# Reading a nanobody interface, swap by swap

The target is Primase C-terminal 2 domain-containing protein.

Target sequence: MADDIFTTLDWSEPPKDMSKPLQALWWLKKGEFRVGPEWEKAHNIVQAMEGVQQFDWVHALMHWIEADMGNADYWYRRAGKRRATASVSAEWEHIAAALSEVTKH

Starting nanobody, numbered sequentially along the chain: QLQLVESGGGLVQAGGSMRLSCAASGTNPNIVFGWHRQAPGKQRELVAKILEEYTAYDDSVKGRFTISRDNTKNTVYLQMNSLKVEDTAVYYCAAQDTSRPDERYWGQGTQVTVSS

Structure prediction before any mutation:
């Protein structure tokens, strides 16, 4: 997972075999965790499936990125998750690792 | 241009079951398919939606309705069990490509009537 995200960020779109929540995370990383066109592409993905835990969790991070902590807290609650880290980049890595937790063990 | 055609509606007694089908002219992995319904005098409301293997349901139908898809037939289904009179509505199939969120497509609707 991490290798695919880090090796494909110069592509114009995420790898097609990535799950939709991971594609949203890919956009956020490509946009350097700033509000802008990449953030909007991630938003289109997560708002399409509101109420699904994986999508709501990424949605929470997206509101943190825009410094809307009220909405971020709402989406963390909806996802049944808590903020685990002190920064957006660290939280992104935490969520990406969890969503890629289909381990080979 | 995506075309959607619903089928399977009709009259059913309360407690009964019914399956709706939505034939789509095409599909791709970015399309969210959904079922919406509109009762007389009410706004159209989301019932269920599906994107890849992910599904979501309105609370009023959870445990009773199941959305599914068959990619080999480009068809989306809504299995409705334990039907109630308040489920009576016109049911619409909808599709929206997440990469083009301004483009939403609707079917013609199929009437579901649940008699007491």
């Amino acid at each position: 997972m991490a290798d695919d995200i880090f090796t494909t960020l110069d592509w114009s779109e995420p790898p097609k075999d990535m799950s939709k929540p991971l594609q949203a995370l890919w956009w956020l990383k490509k946009g350097e965790f700033r509000v802008g066109p990449e953030w909007e592409k991630a938003h289109n993905i997560v708002q399409a499936m509101e109420g699904v835990q994986q999508f709501d969790w990424v949605h929470a991070l997206m509101h943190w990125i825009e410094a809307d902590m009220g909405n971020a807290d709402y989406w963390y609650r909806r996802a049944g998750k808590r903020r685990a880290t002190a920064s957006v980049s660290a939280e992104w890595e935490h969520i990406a690792a969890a969503l890629s937790e289909v381990t080979k063990h | 241009q995506l075309q959607l055609v619903e089928s399977g509606g009709g009259l059913v007694q309360a407690g009964g079951s019914m399956r709706l089908s939505c034939a789509a002219s095409g599909t791709n992995p970015n399309i969210v398919f959904g079922w919406h319904r509109q009762a007389p005098g009410k706004q159209r409301e989301l019932v269920a939606k599906i994107l890849e293997e992910y599904t979501a349901y309105d609370d009023s139908v959870k445990g009773r309705f199941t959305i599914s898809r068959d990619n080999t037939k480009n068809t989306v289904y809504l299995q409705m069990n334990s039907l109630k009179v308040e489920d009576t509505a016109v049911y619409y199939c909808a599709a929206q490509d997440t990469s083009r969120p301004d483009e939403r497509y609707w079917g013609q609707g199929t009437q579901v009537t649940v008699s007491s």

All structures and binding effects here are computed, and none has been tested experimentally.

## 1. Y54R

Problem: Does Y54R improve recognition of the target?

Solution: No, predicted recognition is far worse. In the nanobody's CDR2 loop, Tyr54 rests against target Pro21, Val52 and Phe55. With arginine, no reliable binding pose emerges. A charged side chain probably suits this hydrophobic patch poorly.

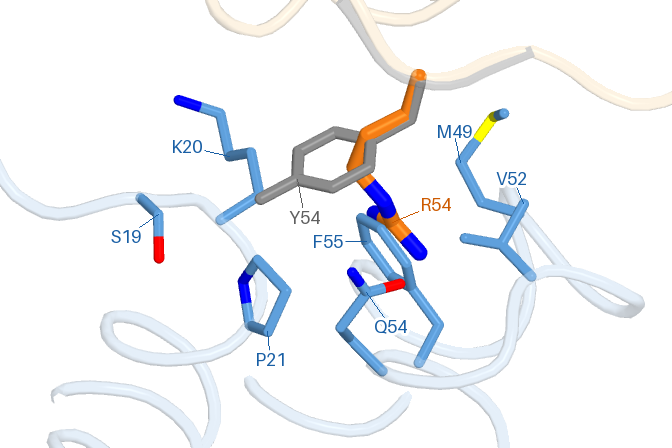
Y54R overlaid on the earlier design's pose near target Pro21, Val52 and Phe55, with the old side chain gray, the new one orange and target residues blue. Here and below, any dashes link polar atoms that lie close in one sampled model; only those that persist from model to model count as bonds in the text.

## 2. I50V

Problem: Tighter or looser binding after I50V?

Solution: Neither, by prediction. Ile50 in CDR2 only grazes target Met49, as does the smaller valine, so the missing methyl group seems unimportant. The starting design remains the running best.

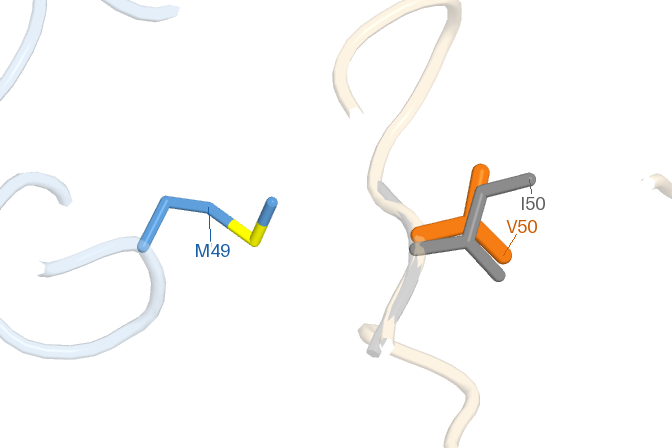
I50V beside target Met49.

## 3. Y54I

Problem: How does Y54I change binding?

Solution: It erodes predicted binding. Isoleucine keeps target Val52 and Phe55 but trades Pro21 for Met49, and the salt bridge from binder Glu52 to target Lys20 disappears. Hydrophobicity alone appears insufficient here: the reach of the tyrosine ring may matter too.

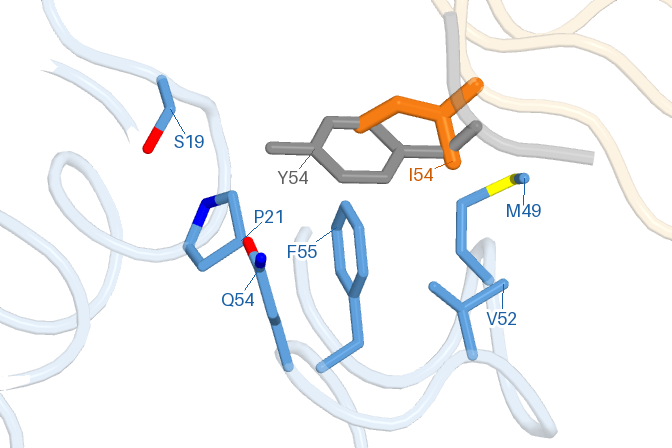
Y54I among target Pro21, Met49, Val52 and Phe55.

## 4. N30A

Problem: Would I regret ordering N30A?

Solution: Probably, as modeled binding gets worse. Asn30 in CDR1 hydrogen-bonds to target Lys20, whereas alanine has no polar side chain and only brushes it. Binder Glu52 also loses its salt bridge to that lysine, and either loss could contribute.

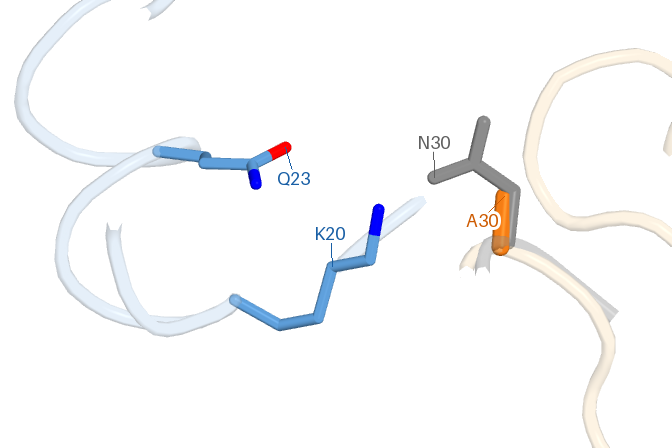
N30A near target Lys20 and Gln23.

## 5. V32I

Problem: Which way does affinity move with V32I?

Solution: Downward, in the prediction. Val32 in CDR1 lightly touches target Ala48 and Met49, and the larger isoleucine sits more firmly against Ala48. The contacts don't explain the decline.

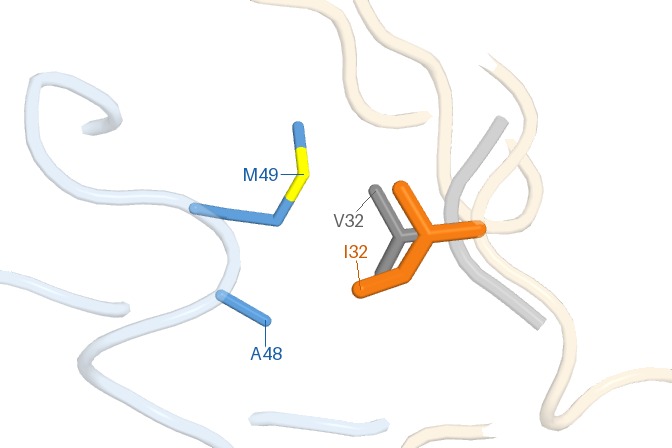
V32I beside target Ala48 and Met49.

## 6. L51V

Problem: Does the L51V mutant recognize the target better?

Solution: No, computed recognition worsens. Leu51 in CDR2 lies against target Lys20, Met49 and Phe55, and the shorter valine misses Phe55. Binder Glu52 loses its salt bridge as well. Binder Val32, Glu52 and Tyr54 pick up contacts with target Met49, Ser19 and Gln54, respectively, but these apparently fail to compensate.

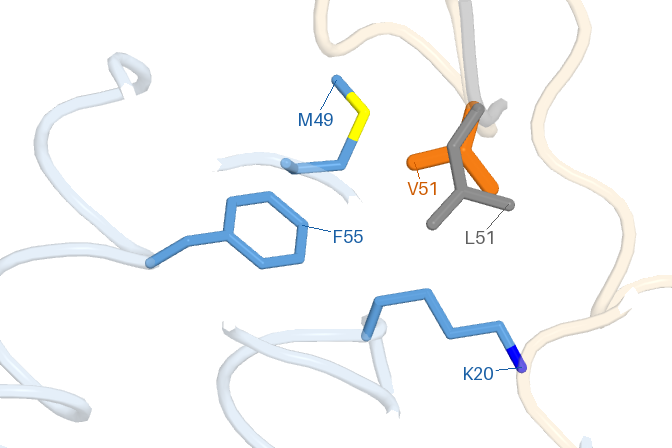
L51V with target Lys20, Met49 and Phe55.

## 7. E52Q

Problem: Is binding tighter or looser with E52Q?

Solution: Predicted binding is about the same. Neutral glutamine gives up the salt bridge to target Lys20, but hydrogen-bonds to the target backbone at Met18 and Lys20 while resting against Ser19 and Lys20. The exchange seems roughly even, and Glu52 stays.

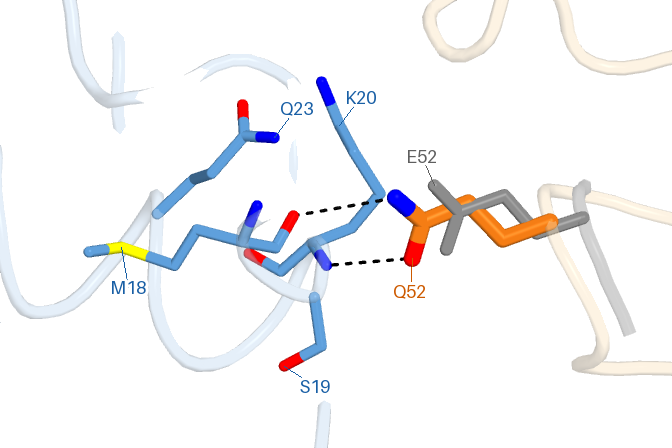
E52Q near target Met18, Ser19 and Lys20.

## 8. S99N

Problem: What does S99N do to binding?

Solution: It leaves modeled binding about as it was. Neither serine nor asparagine makes lasting contact with the target from this CDR3 position, which probably explains the indifference. The swap is not kept.

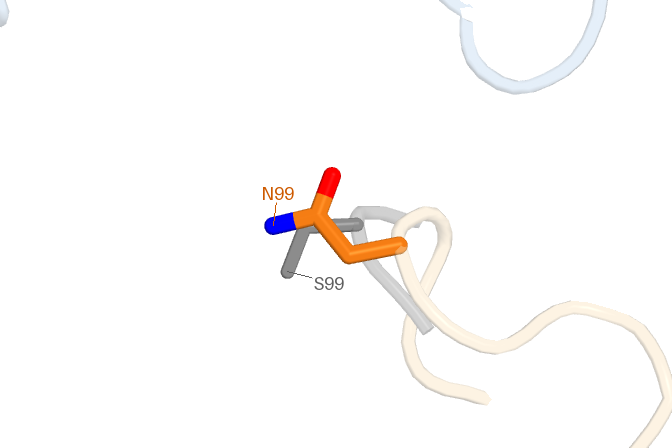
S99N, with no target residue close enough to draw.

## 9. K49R

Problem: Is K49R a swap I'd regret?

Solution: Not really, since expected binding is essentially unchanged. Lys49 in CDR2 hydrogen-bonds to the backbone of target Ala48 and leans on target Met49. Arginine, also long and positive, does both jobs. The running best retains lysine.

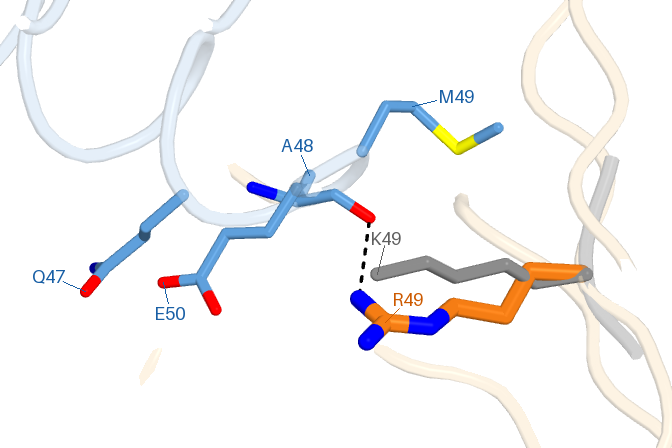
K49R alongside target Ala48 and Met49.

## 10. N30Y

Problem: Where does N30Y take affinity?

Solution: Predicted affinity falls. The hydrogen bond from binder Asn30 to target Lys20 gives way to one from tyrosine to target Lys16. The bulky ring may reach too far to serve Lys20, and its new partner seems a poor substitute.

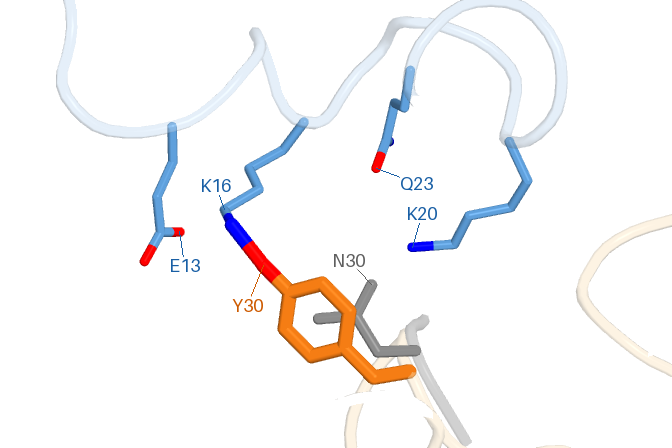
N30Y near target Lys16 and Lys20.

## 11. V32P

Problem: Does V32P confer better recognition?

Solution: No, modeled recognition drops sharply. Binder Val32 only skims target Ala48 and Met49, yet the mutant has no dependable pose on the target. Proline restricts the backbone and removes its amide hydrogen, so it may distort the base of CDR1.

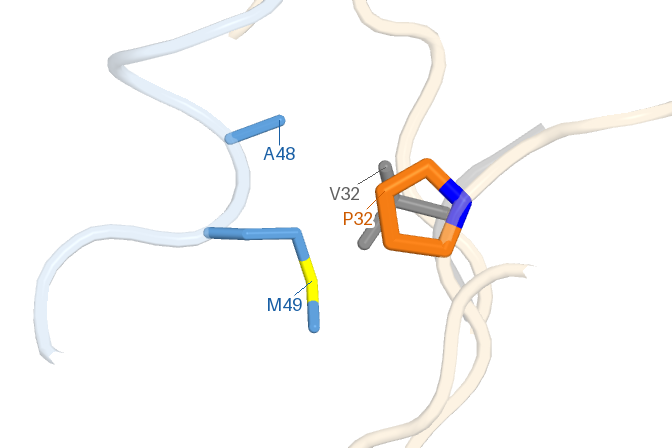
V32P with target Ala48 and Met49.

## 12. Q96F

Problem: Does Q96F tighten or loosen binding?

Solution: It tightens predicted binding. Gln96 in CDR3 has no consistent partner, whereas phenylalanine settles against Ala48 on a target helix. Alanine's small nonpolar side chain plausibly leaves a good landing place for a ring. This mutant replaces the starting design as the running best.

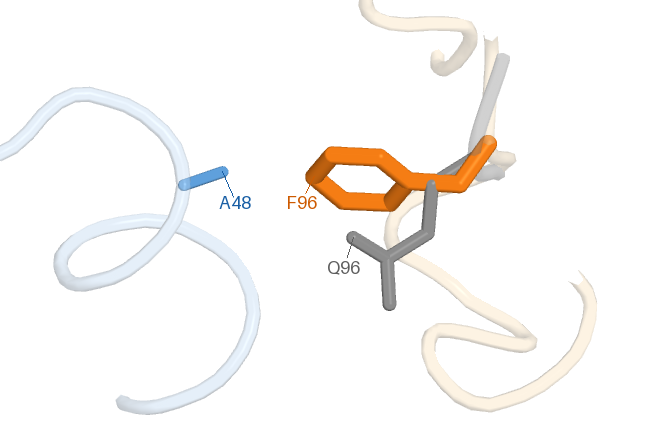
Q96F beside target Ala48.

## 13. T98N

Problem: How does adding T98N affect binding?

Solution: It weakens computed binding. Thr98 in CDR3 grazes target Asn44 and Ala48, and asparagine adds only a faint touch on target Ile45. Meanwhile, binder Phe96 loses its packing against Ala48, which may be the real cost. Threonine stays.

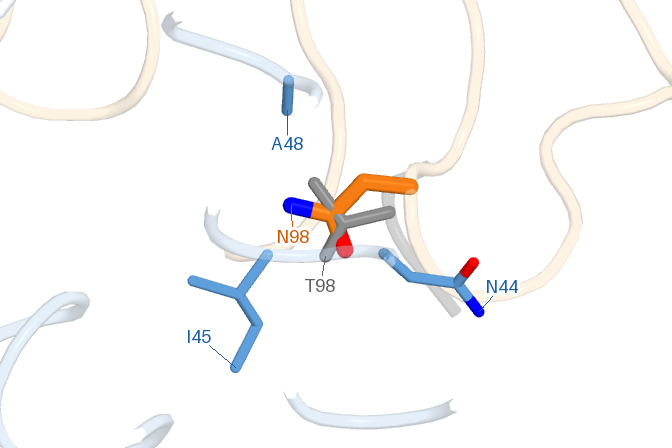
T98N near target Asn44, Ile45 and Ala48.

## 14. A56V

Problem: Would I be sorry to order A56V?

Solution: No, it is predicted to improve binding. Ala56 in CDR2 hardly reaches target Met49 and Val52. Valine's extra methyl groups bring it snugly against Met49, probably burying more nonpolar surface. A56V joins Q96F in the running best.

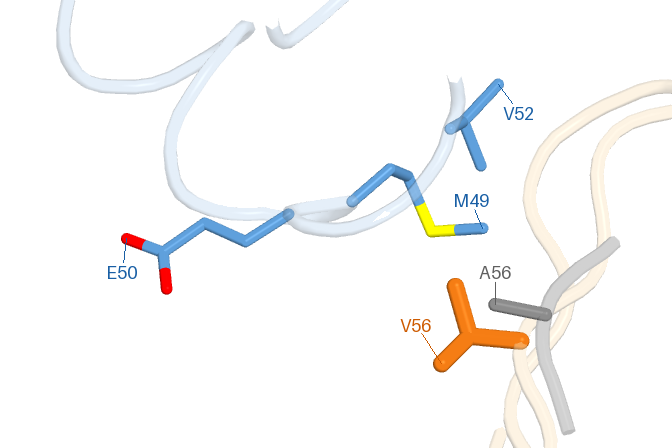
A56V beside target Met49 and Val52.

## 15. E52D

Problem: In which direction does E52D shift affinity?

Solution: Upward, by prediction. In the running best, Glu52 lies against target Lys20, forms a salt bridge with it and hydrogen-bonds to its backbone. Aspartate keeps only the salt bridge, and binder Asn30 loses its hydrogen bond to Lys20. The contacts don't explain the gain, though a shorter acid may sacrifice less flexibility on binding. The running best is now E52D/A56V/Q96F.

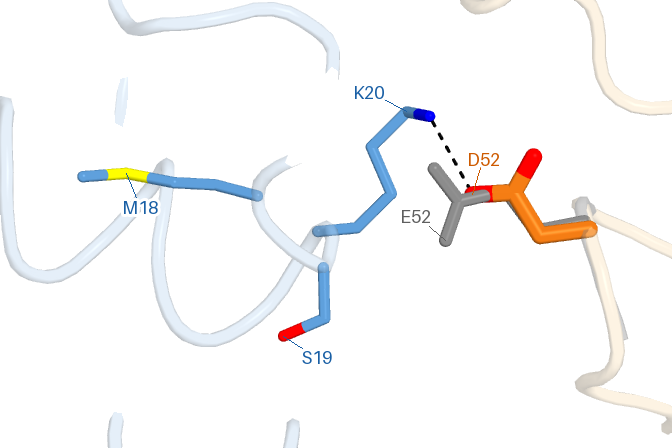
E52D near target Met18, Ser19 and Lys20.

## 16. N30D

Problem: Is recognition any better with N30D?

Solution: No, predicted recognition hardly changes. Binder Asn30 now only brushes target Lys20 and Gln23, while aspartate forms a salt bridge with Lys20. Since binder Asp52 already pairs with that lysine, another acid may add little. Asn30 is retained.

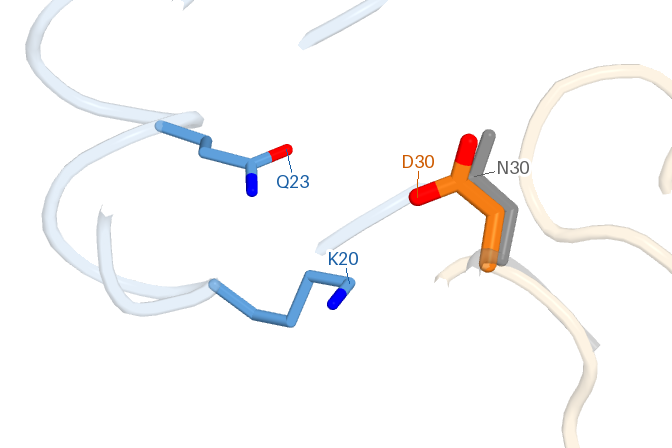
N30D with target Lys20 and Gln23.

## 17. D52K

Problem: Tighter or looser after D52K?

Solution: Much looser, according to the prediction. The new lysine touches target Lys20, but the salt bridge is gone and the like charges presumably repel. Binder Asn30 regains its hydrogen bond to Lys20, while the backbone of binder Pro29 loses its own. Asp52 stays.

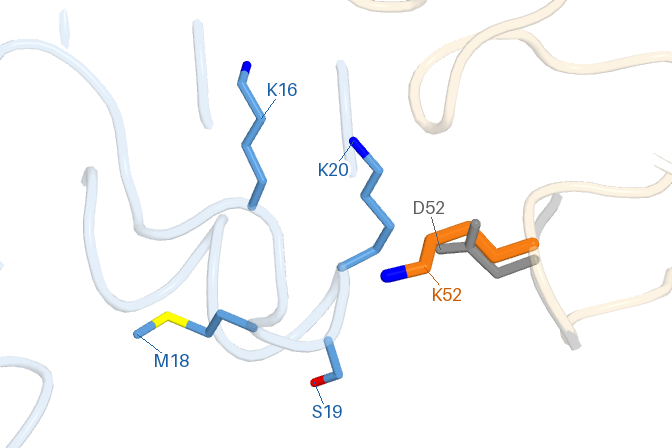
D52K near target Lys16 and Lys20.

## What this target wants

The best design overall is E52D/A56V/Q96F, with a confidently modeled interface and far better predicted binding than the start.

Final sequence: QLQLVESGGGLVQAGGSMRLSCAASGTNPNIVFGWHRQAPGKQRELVAKILDEYTVYDDSVKGRFTISRDNTKNTVYLQMNSLKVEDTAVYYCAAFDTSRPDERYWGQGTQVTVSS

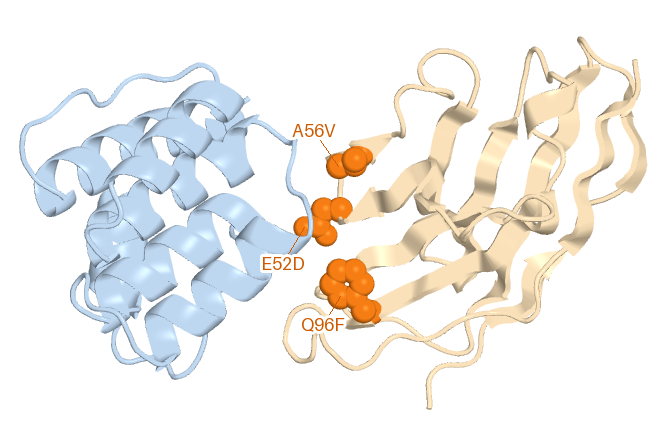
The final complex, with the target pale blue, the binder pale orange and the E52D/A56V/Q96F side chains as orange spheres.

The predictions favor nonpolar coverage of target Pro21, Ala48, Met49, Val52 and Phe55. CDR2 supplies most of it through the reach of Leu51, the ring of Tyr54 and the compact Val56. From CDR3, Phe96 covers target Ala48 and Pro101 meets target Asn44.

They also favor an acid facing target Lys20, preferably aspartate at binder position 52, although glutamine roughly matches glutamate there. The backbone of binder Pro29 engages the same lysine, and binder position 30 suits a small polar residue, asparagine or aspartate. At binder position 49, either lysine or arginine reaches the backbone of target Ala48.

In the binder, the predictions argue most strongly against arginine at 54, lysine at 52 and proline at 32. They also disfavor smaller branched side chains at 51 and 54, alanine or tyrosine at 30, isoleucine at 32 and asparagine at 98.